# Designing an antibody Fv against an actinomycete carrier domain

A serine at the start of a helix, flanked by an aspartate and a methionine, marked the binding site on this target, a carrier domain-containing protein from Actinomycetes. Every structure and binding outcome described here was computed rather than measured.

Target sequence: MDHDEALEKVKESILRVVPDADFTRLSPDEPLRETLDIDSMDFLGIVEVLIERTGLRIDEDDYPHLATLSSSADFLVTHGA

Starting Fv: VH: QVQLQESGPGLVKPSETLSLTCTVSGFSSTSSGAHWVRQAPGKGLEWLGVIISNGIKYYNTPFTSRLTISVDTSKNQFSLKLSSVTAADTAVYYCARLHHGRQAHWGQGTLVTVSS VL: EIVLTQSPDFQSVTPKEKVTITCRASQSVRRFLHWYQQKPDQSPKLLIKHASQSMSGIPSRFSGSGSGTDFTLTINSLEAEDAATYYCQQSYDLDQTFGQGTKLEIK

Here is the predicted structure of the unmutated complex.
């Protein structure tokens, strides 16, 4: 999976939990949770969708890698999703 | 519409295990998890933990050794077990969907009294 | 653990008065602070989410403000039905926490 495919998968996973998320005002390197007004419960929901869609193990130690759209896509590419 | 309803015994003896179920409708336990919150008589709300839809659980730190939260997806039910109870565990127990879509839904609560 | 401290713990109020309840967080929770109303023998009811966003069906006399560590719930013209206990709650951390509660009674 290339970075652009991973990026779209991340956006789709966010939309499953936050259907009104607006990515047109979010650059890929901006803080995802702060910009989209995502609290800890929403974030857990997004992690749930990512695990379901990718089969990856995502632990609390991995959460810092999910801080932006770009870093989340990098995480998926690096771990063979 | 989303509904949650707690059920279980109203009385539990000290040192035994408190066991509750939360039956949900209007959403699938495979798509959303549930929180447990309790309230001792005359006291405030205390968050106990959450189980998310894939079965991963997060417990409030003081309860990690005594608390088990689980889900039975075939019955659309969440469960709570609290072991080694004392009078301090007497409370109204709520299950709640503190949902990622910005709505909050609470069960009506069930009183559990820990007494000899 | 993020501690939420409400003030006051208790207030006896006259109808039509303006009531202000505060919630102070031990560290920044940004805007992830919510206000609940709980009437006797009832489940908590979410009034305000994300500091200032009123839930559907909540009377306009309720409003919330603040961010970071200092938050306020305001009831502009108290009605008798507003006698209840009010809790703030933060969802910034996975370990959800509630304030200790503020009980409002009618004189």
């Amino acid at each position: 999976m290339d970075h652009d495919e991973a990026l779209e998968k991340v956006k789709e996973s966010i939309l499953r939990v936050v259907p009104d998320a607006d990515f047109t005002r979010l650059s890929p390197d901006e803080p995802l949770r702060e910009t989209l007004d995502i609290d800890s419960m929403d974030f857990l929901g997004i992690v749930e969708v990512l695990i379901e869609r990718t089969g990856l193990r995502i632990d609390e130690d991995d959460y810092p890698h999910l801080a932006t759209l770009s870093s989340s896509a990098d995480f998926l590419v690096t771990h063979g999703a | 519409q989303v509904q949650l309803q707690e059920s279980g015994p109203g009385l539990v003896k000290p040192s035994e295990t408190l066991s509750l179920t939360c039956t949900v409708s209007g959403f699938s336990s495979t798509s959303s998890g549930a929180h447990w919150v309790r309230q001792a008589p005359g006291k405030g709300l205390e968050w106990l933990g959450v189980i998310i839809s894939n079965g991963i659980k997060y417990y409030n730190t003081p309860f990690t050794s005594r608390l088990t939260i689980s889900v039975d997806t075939s019955k659309n039910q969440f469960s709570l077990k609290l072991s080694s109870v004392t009078a301090a565990d007497t409370a109204v127990y709520y299950c709640a969907r503190l949902h990622h879509g910005r709505q909050a839904h609470w069960g009506q609560g069930t009183l559990v009294t820990v007494s000899s | 653990e993020i501690v939420l401290t409400q003030s006051p713990d208790f207030q006896s109020v006259t109808p039509k008065e303006k009531v202000t309840i505060t919630c102070r967080a031990s560290q920044s929770v940004r805007r992830f602070l919510h206000w609940y109303q709980q009437k006797p023998d009832q489940s908590p009811k979410l009034l305000i989410k994300h500091a200032s966003q009123s839930m559907s069906g909540i009377p306009s006399r309720f409003s919330g403000s603040g961010s970071g560590t200092d938050f306020t719930l305001t009831i502009n013209s108290l009605e008798a039905e507003d006698a209840a206990t009010y809790y703030c709650q933060q969802s910034y951390d996975l370990d959800q926490t509630f304030g200790q509660g503020t009980k409002l009674e009618i004189k």

Numbering is sequential along each chain. Binder residues are labelled VH or VL, and unlabelled residues belong to the target.

In the starting model, CDR-L3 hydrogen-bonded to that serine, Ser40, and to Asp39. CDR-L1 lay against Glu34 and the loop from Asp37 to Asp39, CDR-H3 reached Met41, and CDR-H2 met the helical residues Leu44, Glu48 and Glu60. Each candidate was made from the best design so far and compared with it, and its mutations were carried forward only where stated.

## CDR-H2 and the light-chain loops

The first candidate was VH Ile52→Asn + VL Asp93→Tyr. The isoleucine had rested against Leu44 and Glu48, and the aspartate's backbone had hydrogen-bonded to Ser40. By the model, this candidate was far less likely to bind. It could not be placed reliably, so no contacts explained the loss, and neither mutation could be singled out.

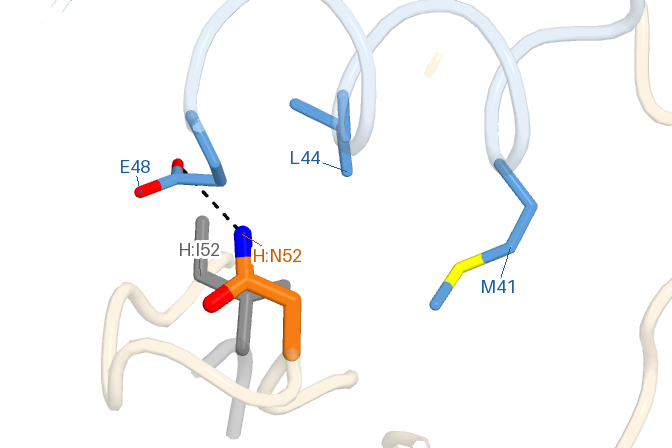
VH Ile52→Asn near Met41, Leu44 and Glu48, with the old side chain in gray, the new one in orange and target residues in blue. Throughout, dashed lines are the polar contacts of just the one model drawn; the discussion ignores those that don't recur across predictions.

Next came VH Ile56→Val + VH Tyr58→Arg + VL Asp93→Ser. The isoleucine had lacked a steady contact, the tyrosine had touched Leu44 and Glu60, and the aspartate had made its backbone bond to Ser40. Predicted binding was essentially unchanged. The arginine formed a salt bridge with Glu60, the valine grazed Glu60 and Tyr63, and the serine only brushed Ser40. The new charge pair may have offset the lost contacts.

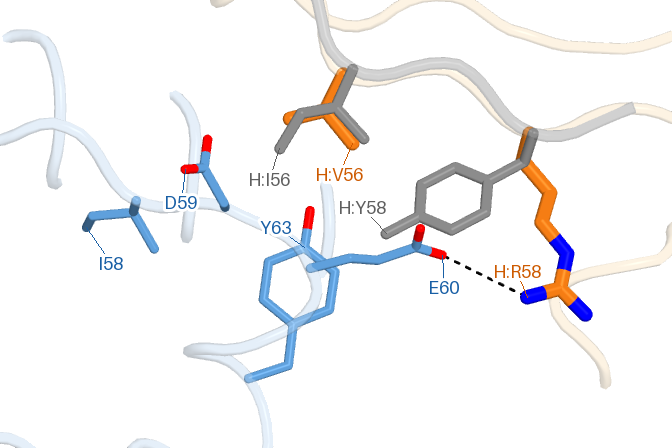
VH Ile56→Val + VH Tyr58→Arg near Glu60 and Tyr63, with the old binder laid onto the new pose.

VL Met55→Val changed a CDR-L2 residue that had made no lasting contact. The model found the candidate about as likely to bind as before. Some hydrogen bonds rearranged elsewhere, but the valine also stayed off the target, which probably explained the tolerance.

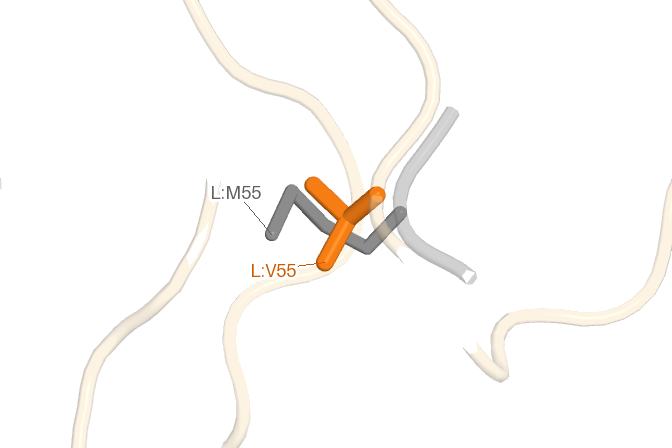
VL Met55→Val, with the old binder laid onto the new pose and no target residue close enough to draw.

VL Arg30→His replaced an arginine that had leaned on Glu34 and hydrogen-bonded to its backbone. The mutation was predicted to impair binding. No dependable pose emerged, but a shorter, mostly neutral histidine plausibly suited this acidic edge less than a long cation did.

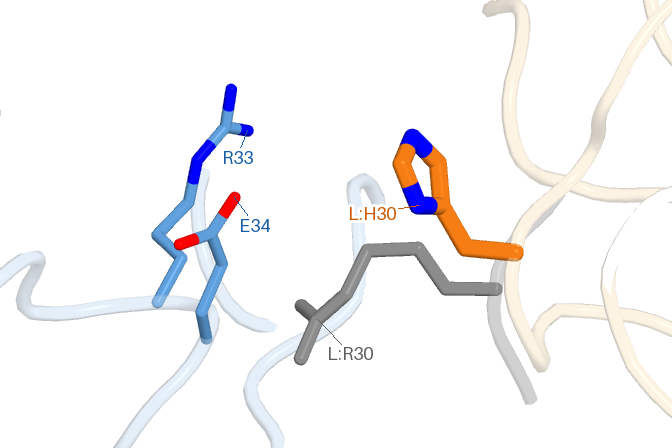
VL Arg30→His beside Arg33 and Glu34, with the variant laid onto the earlier design's pose.

In VH Ile52→Lys + VL Phe32→Asn, the isoleucine had contacted Leu44 and Glu48, and the phenylalanine had covered Asp37, Ile38 and Asp39. Binding became far less likely, by the model, and the complex had no trustworthy arrangement. Losing nonpolar packing on both chains was a possible cause.

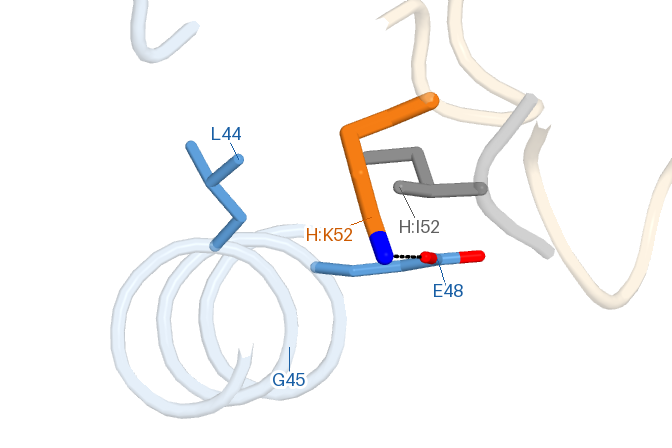
VH Ile52→Lys near Leu44, Gly45 and Glu48.

VH Ile52→Thr + VH Asn54→Arg + VL Tyr92→Asp altered the same isoleucine, an asparagine that had skimmed Glu48 and Ile51, and a tyrosine that had hardly reached Ser40. The combination was predicted to improve binding and became the best design so far.

The pose shifted. VH Thr52 hydrogen-bonded to Glu48, while VH Arg54 bonded to Glu48 through its own backbone and formed a salt bridge with the target's Glu52. VL Asp92 made only glancing contacts. Elsewhere, VH Ile56 reached Ile51, VH Tyr58 left Leu44, and VL Arg30 gained bonds to the backbones of Arg33 and Ile38. A hydroxyl and a cation probably suited the acidic helix, although no mutation was tested alone.

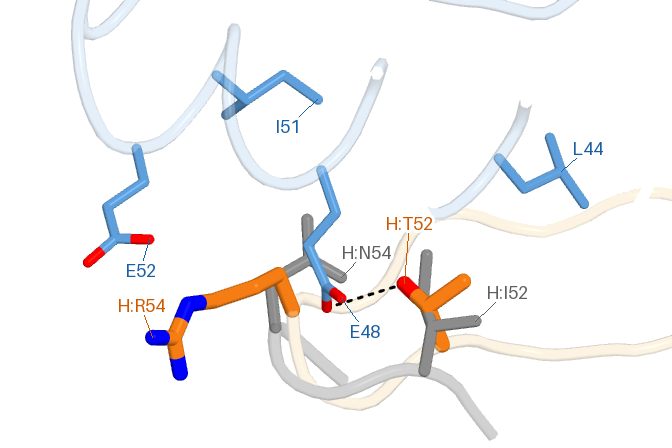
VH Asn54→Arg + VH Ile52→Thr facing the target's Leu44, Glu48, Ile51 and Glu52.

## The acidic loop and the neighbouring helices

VL Phe32→Ile exchanged the ring lying across Asp37, Ile38 and Asp39 for a branched side chain. Predicted binding fell sharply, and the model settled on no reliable pose. Hydrophobicity alone seemed insufficient here, perhaps because a flat ring fitted the loop better.

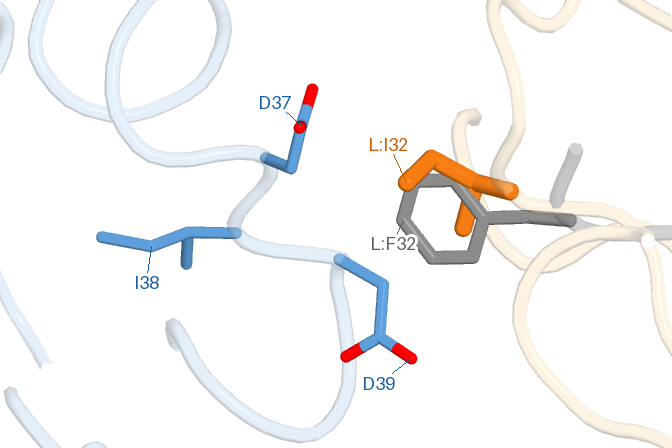
VL Phe32→Ile beside Asp37, Ile38 and Asp39.

The following candidate carried VL Arg31→Lys + VL Phe32→Tyr + VL Ser91→Thr. The arginine had formed a salt bridge with Asp37, the phenylalanine had covered the loop, and the serine had hydrogen-bonded to Asp39 and Ser40. By the model, it was far less likely to bind. The lysine scarcely reached Asp37, but the threonine kept the serine's bonds, and the tyrosine kept the packing and added a bond to the Asp37 backbone. The lost salt bridge may have contributed, though the contacts did not fully explain so large a drop.

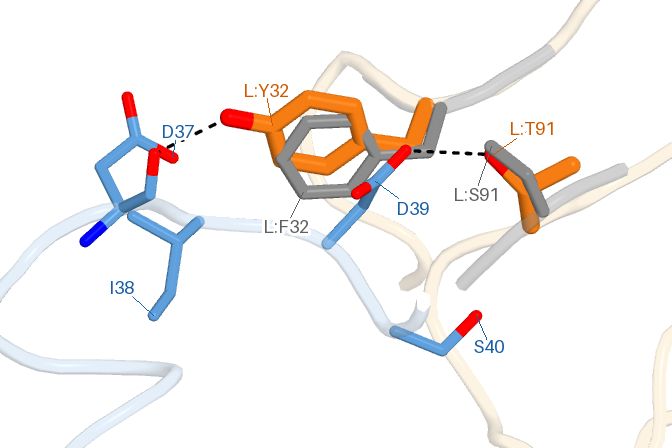
VL Phe32→Tyr + VL Ser91→Thr against Asp37, Ile38, Asp39 and Ser40.

VH His35→Tyr + VH Ile56→Val + VL Arg30→Met spanned the site. The histidine had touched Met41, and the isoleucine Val47, Glu48 and Ile51. The arginine had paired with Asp37 and bonded to the backbones of Arg33 and Ile38. The set was predicted to impair binding severely. Despite gains elsewhere, the tyrosine held no steady contact, the valine lost Ile51, and the methionine merely rested on Glu34. Losing the arginine's polar network was a likely contributor, in line with the earlier histidine at that position.

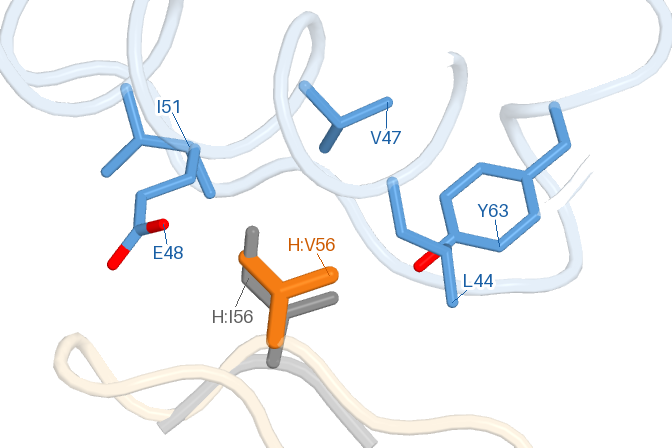
VH Ile56→Val near Leu44, Val47, Glu48 and Ile51.

VH Lys57→Asn + VL Asp92→Gln neutralized residues with faint contacts, the lysine to Glu60 and Tyr63, and the aspartate to Arg33, Asp39 and Ser40. The model made this candidate less likely to bind. The asparagine had no steady partner, and the glutamine just brushed Ser40. Longer-range attraction to Glu60 or Arg33 may have been lost.

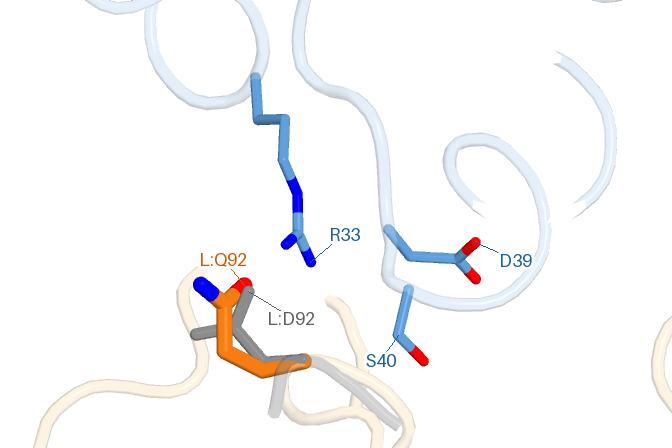
VL Asp92→Gln near Arg33, Asp39 and Ser40.

In VH Ser53→Tyr + VH Tyr59→Asn + VL Leu94→Val, the heavy-chain residues had grazed Glu48 and Glu60, respectively, and the leucine had sat against Ser40 and Leu44. A large loss of binding was predicted. VH Tyr53 remained marginal, VH Asn59 gained a backbone bond to Glu60, and the valine no longer reached Leu44. That shortened hydrophobic contact was one plausible cause.

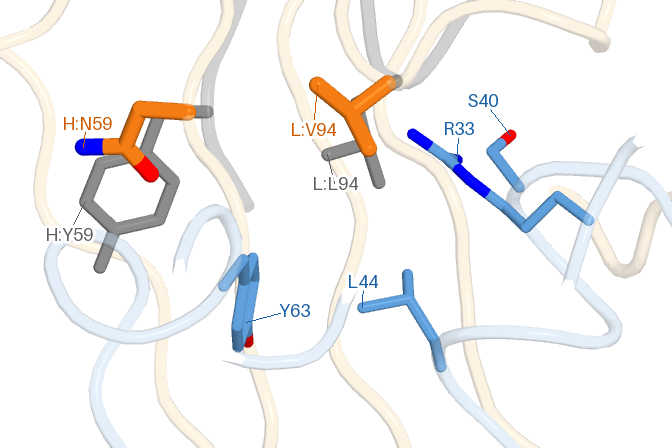
VL Leu94→Val + VH Tyr59→Asn with Arg33, Ser40, Leu44 and Tyr63.

VH Ser53→Lys + VL Arg31→Asp changed the serine near Glu48 and the arginine paired with Asp37. Together they were predicted to impair binding. The lysine made little contact with Glu48, while the new aspartate sat close to Asp37, suggesting that repulsion had replaced attraction.

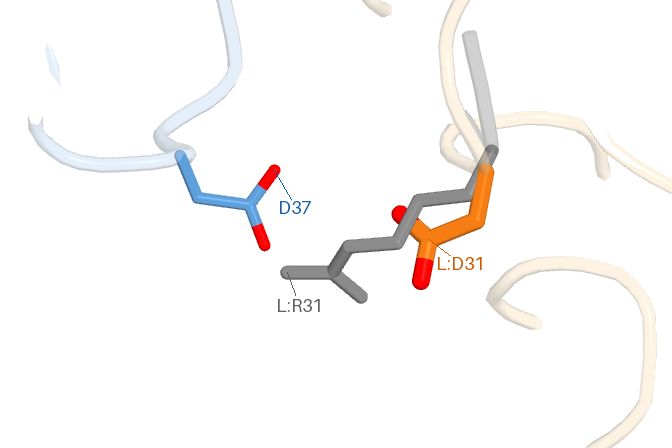
VL Arg31→Asp beside Asp37.

## Around Glu60 and Tyr63

VH Tyr58→Phe removed the hydroxyl from a ring that had rested on Glu60. The candidate was more likely to bind, by the model, and became the best design so far. Phenylalanine kept the same contact, so the reason was unclear. The site may have been spared the cost of partly burying a hydroxyl.

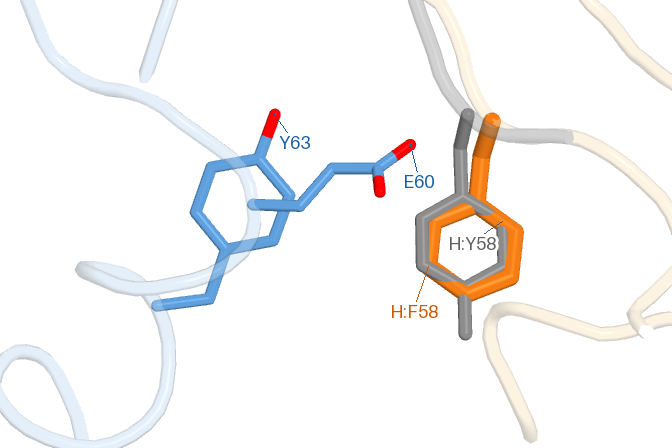
VH Tyr58→Phe beside Glu60 and Tyr63.

VH Phe58→Arg + VL Phe32→Leu + VL Leu94→Tyr replaced that ring, the ring over the acidic loop, and a leucine that by then touched Ser40, Phe43, Leu44 and Tyr63. Modelled binding declined. The arginine formed a salt bridge with Glu60, but VL Leu32 retained only Asp39, VL Tyr94 missed Tyr63, and VL Arg31 lost its bonds to Asp37. Since arginine at VH position 58 had appeared in a neutral candidate, poorer coverage of the loop seemed the likelier cause.

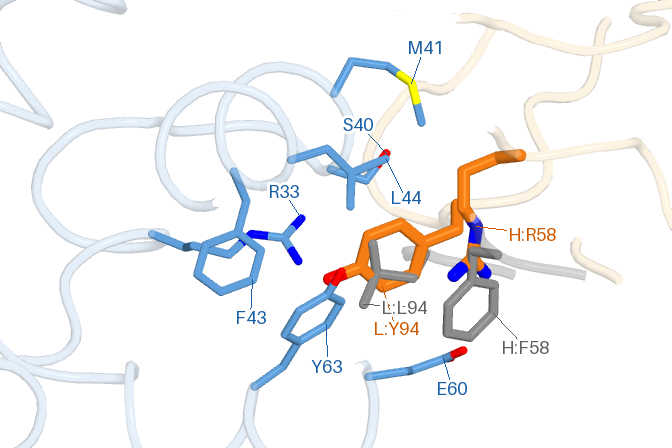
VL Leu94→Tyr + VH Phe58→Arg among Ser40, Phe43, Leu44, Glu60 and Tyr63.

## Along the Ser40 helix

VH Val50→Tyr + VL Ser91→Trp changed a valine that had touched Met41 and the serine bonded to Asp39 and Ser40. By the model, binding was far less likely. No credible pose was found, possibly because there was no room for large rings at the centre of the interface.

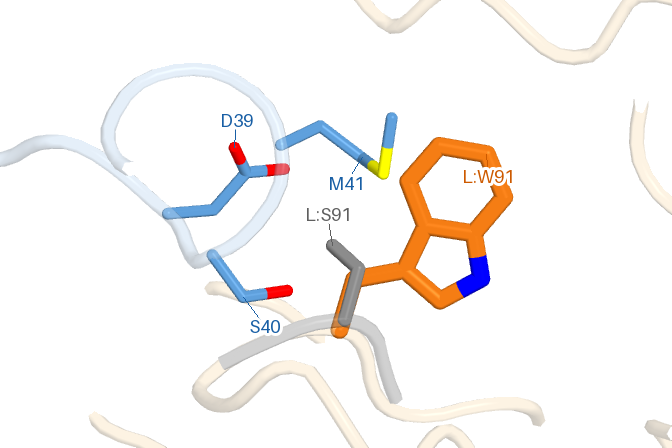
VL Ser91→Trp near Asp39, Ser40 and Met41, with the variant laid onto the earlier design's pose.

In VH Ser32→Phe + VH Arg102→Asn + VL Asp92→Tyr, neither heavy-chain residue had held a steady contact, and the aspartate had skimmed Arg33, Asp39 and Ser40. The binding prediction stayed about level. Both VH positions remained off the target. The tyrosine hydrogen-bonded to Glu34 and, through its backbone, to Arg33 and Ser40, while VL Arg30 traded its bonds to the Arg33 and Ile38 backbones for one to that of Glu34. Gains and losses may have cancelled.

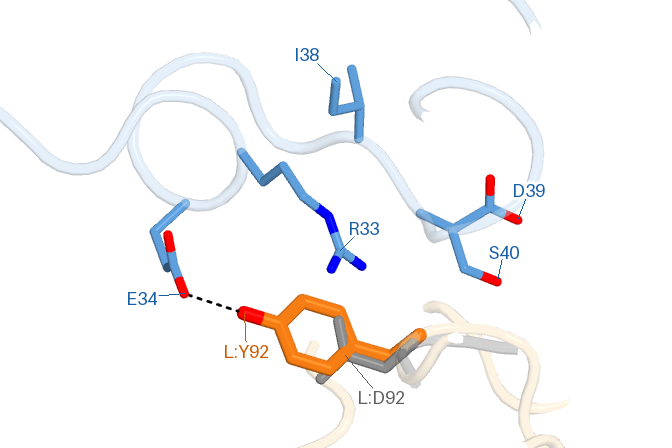
VL Asp92→Tyr near Arg33, Glu34, Asp39 and Ser40.

VH Ser53→Asp + VH Ile56→Val changed a serine that by then hydrogen-bonded to Glu48 and the isoleucine against Val47, Glu48 and Ile51. The pair was predicted to improve binding and was kept. The aspartate only grazed Glu48, the valine settled against Leu44, Val47 and Glu48, and the VH Lys57 backbone gained a bond to Tyr63. CDR-H2 may have seated better, but neither mutation was isolated, and the same valine had appeared in both a neutral and a much poorer candidate.

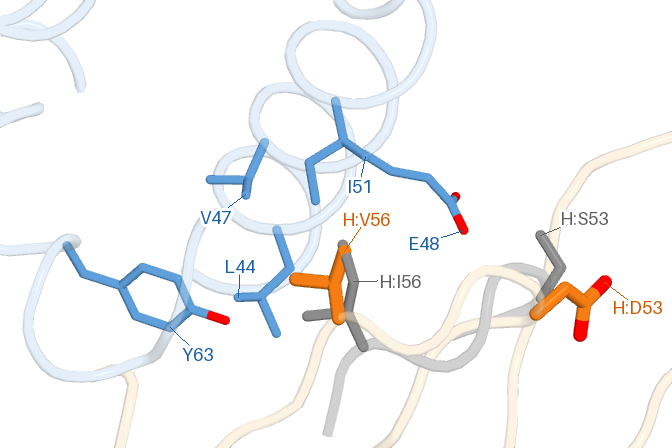
VH Ile56→Val + VH Ser53→Asp near Leu44, Val47, Glu48, Ile51 and Tyr63.

## The whole interface

That candidate was the best overall and, by the model, far more likely to bind than the starting Fv, with a confidently predicted interface. It carried VH Ile52→Thr + VH Ser53→Asp + VH Asn54→Arg + VH Ile56→Val + VH Tyr58→Phe + VL Tyr92→Asp.

Final Fv: VH: QVQLQESGPGLVKPSETLSLTCTVSGFSSTSSGAHWVRQAPGKGLEWLGVITDRGVKFYNTPFTSRLTISVDTSKNQFSLKLSSVTAADTAVYYCARLHHGRQAHWGQGTLVTVSS VL: EIVLTQSPDFQSVTPKEKVTITCRASQSVRRFLHWYQQKPDQSPKLLIKHASQSMSGIPSRFSGSGSGTDFTLTINSLEAEDAATYYCQQSDDLDQTFGQGTKLEIK

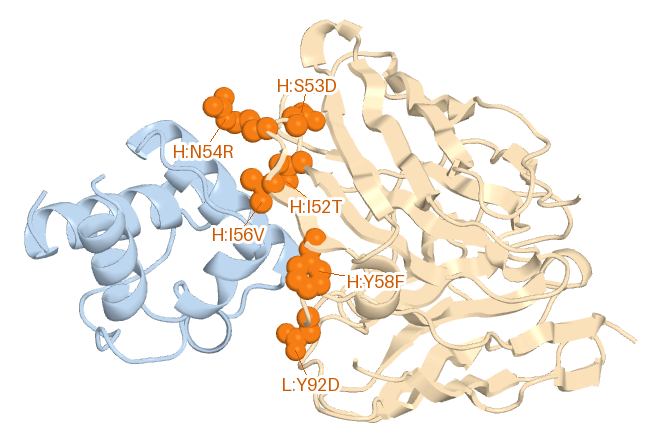
The final complex, with the target in pale blue, the binder in pale orange and side chains that differ from the start as orange spheres.

At the acidic loop, the predictions favored long cations at VL Arg30 and VL Arg31, both paired with Asp37, beside the flat ring of VL Phe32. Around Ser40, they favored keeping the small, polar VL Ser91, accompanied by hydrogen bonds from VL Gln96 and the VL Asp93 backbone, with VL Leu94 reaching Phe43, Leu44 and Tyr63.

On the heavy chain, the favored design offered Glu48 a small hydroxyl at VH Thr52 and a nearby cation at VH Arg54. Compact hydrophobic residues covered the helix, VH Val50 at Met41 and VH Val56 at Leu44 and Val47. VH Lys57 paired with Glu60, and the plain ring of VH Phe58 lay against Tyr63.

Single mutations gave the clearest guidance: the predictions favored phenylalanine over tyrosine at VH position 58 and disfavored the replacements tried at VL Arg30 and VL Phe32. Less certainly, because those mutations came in groups, they argued against placing an acid next to Asp37, shortening VL Leu94, or crowding VL position 91 and VH position 50 with large rings.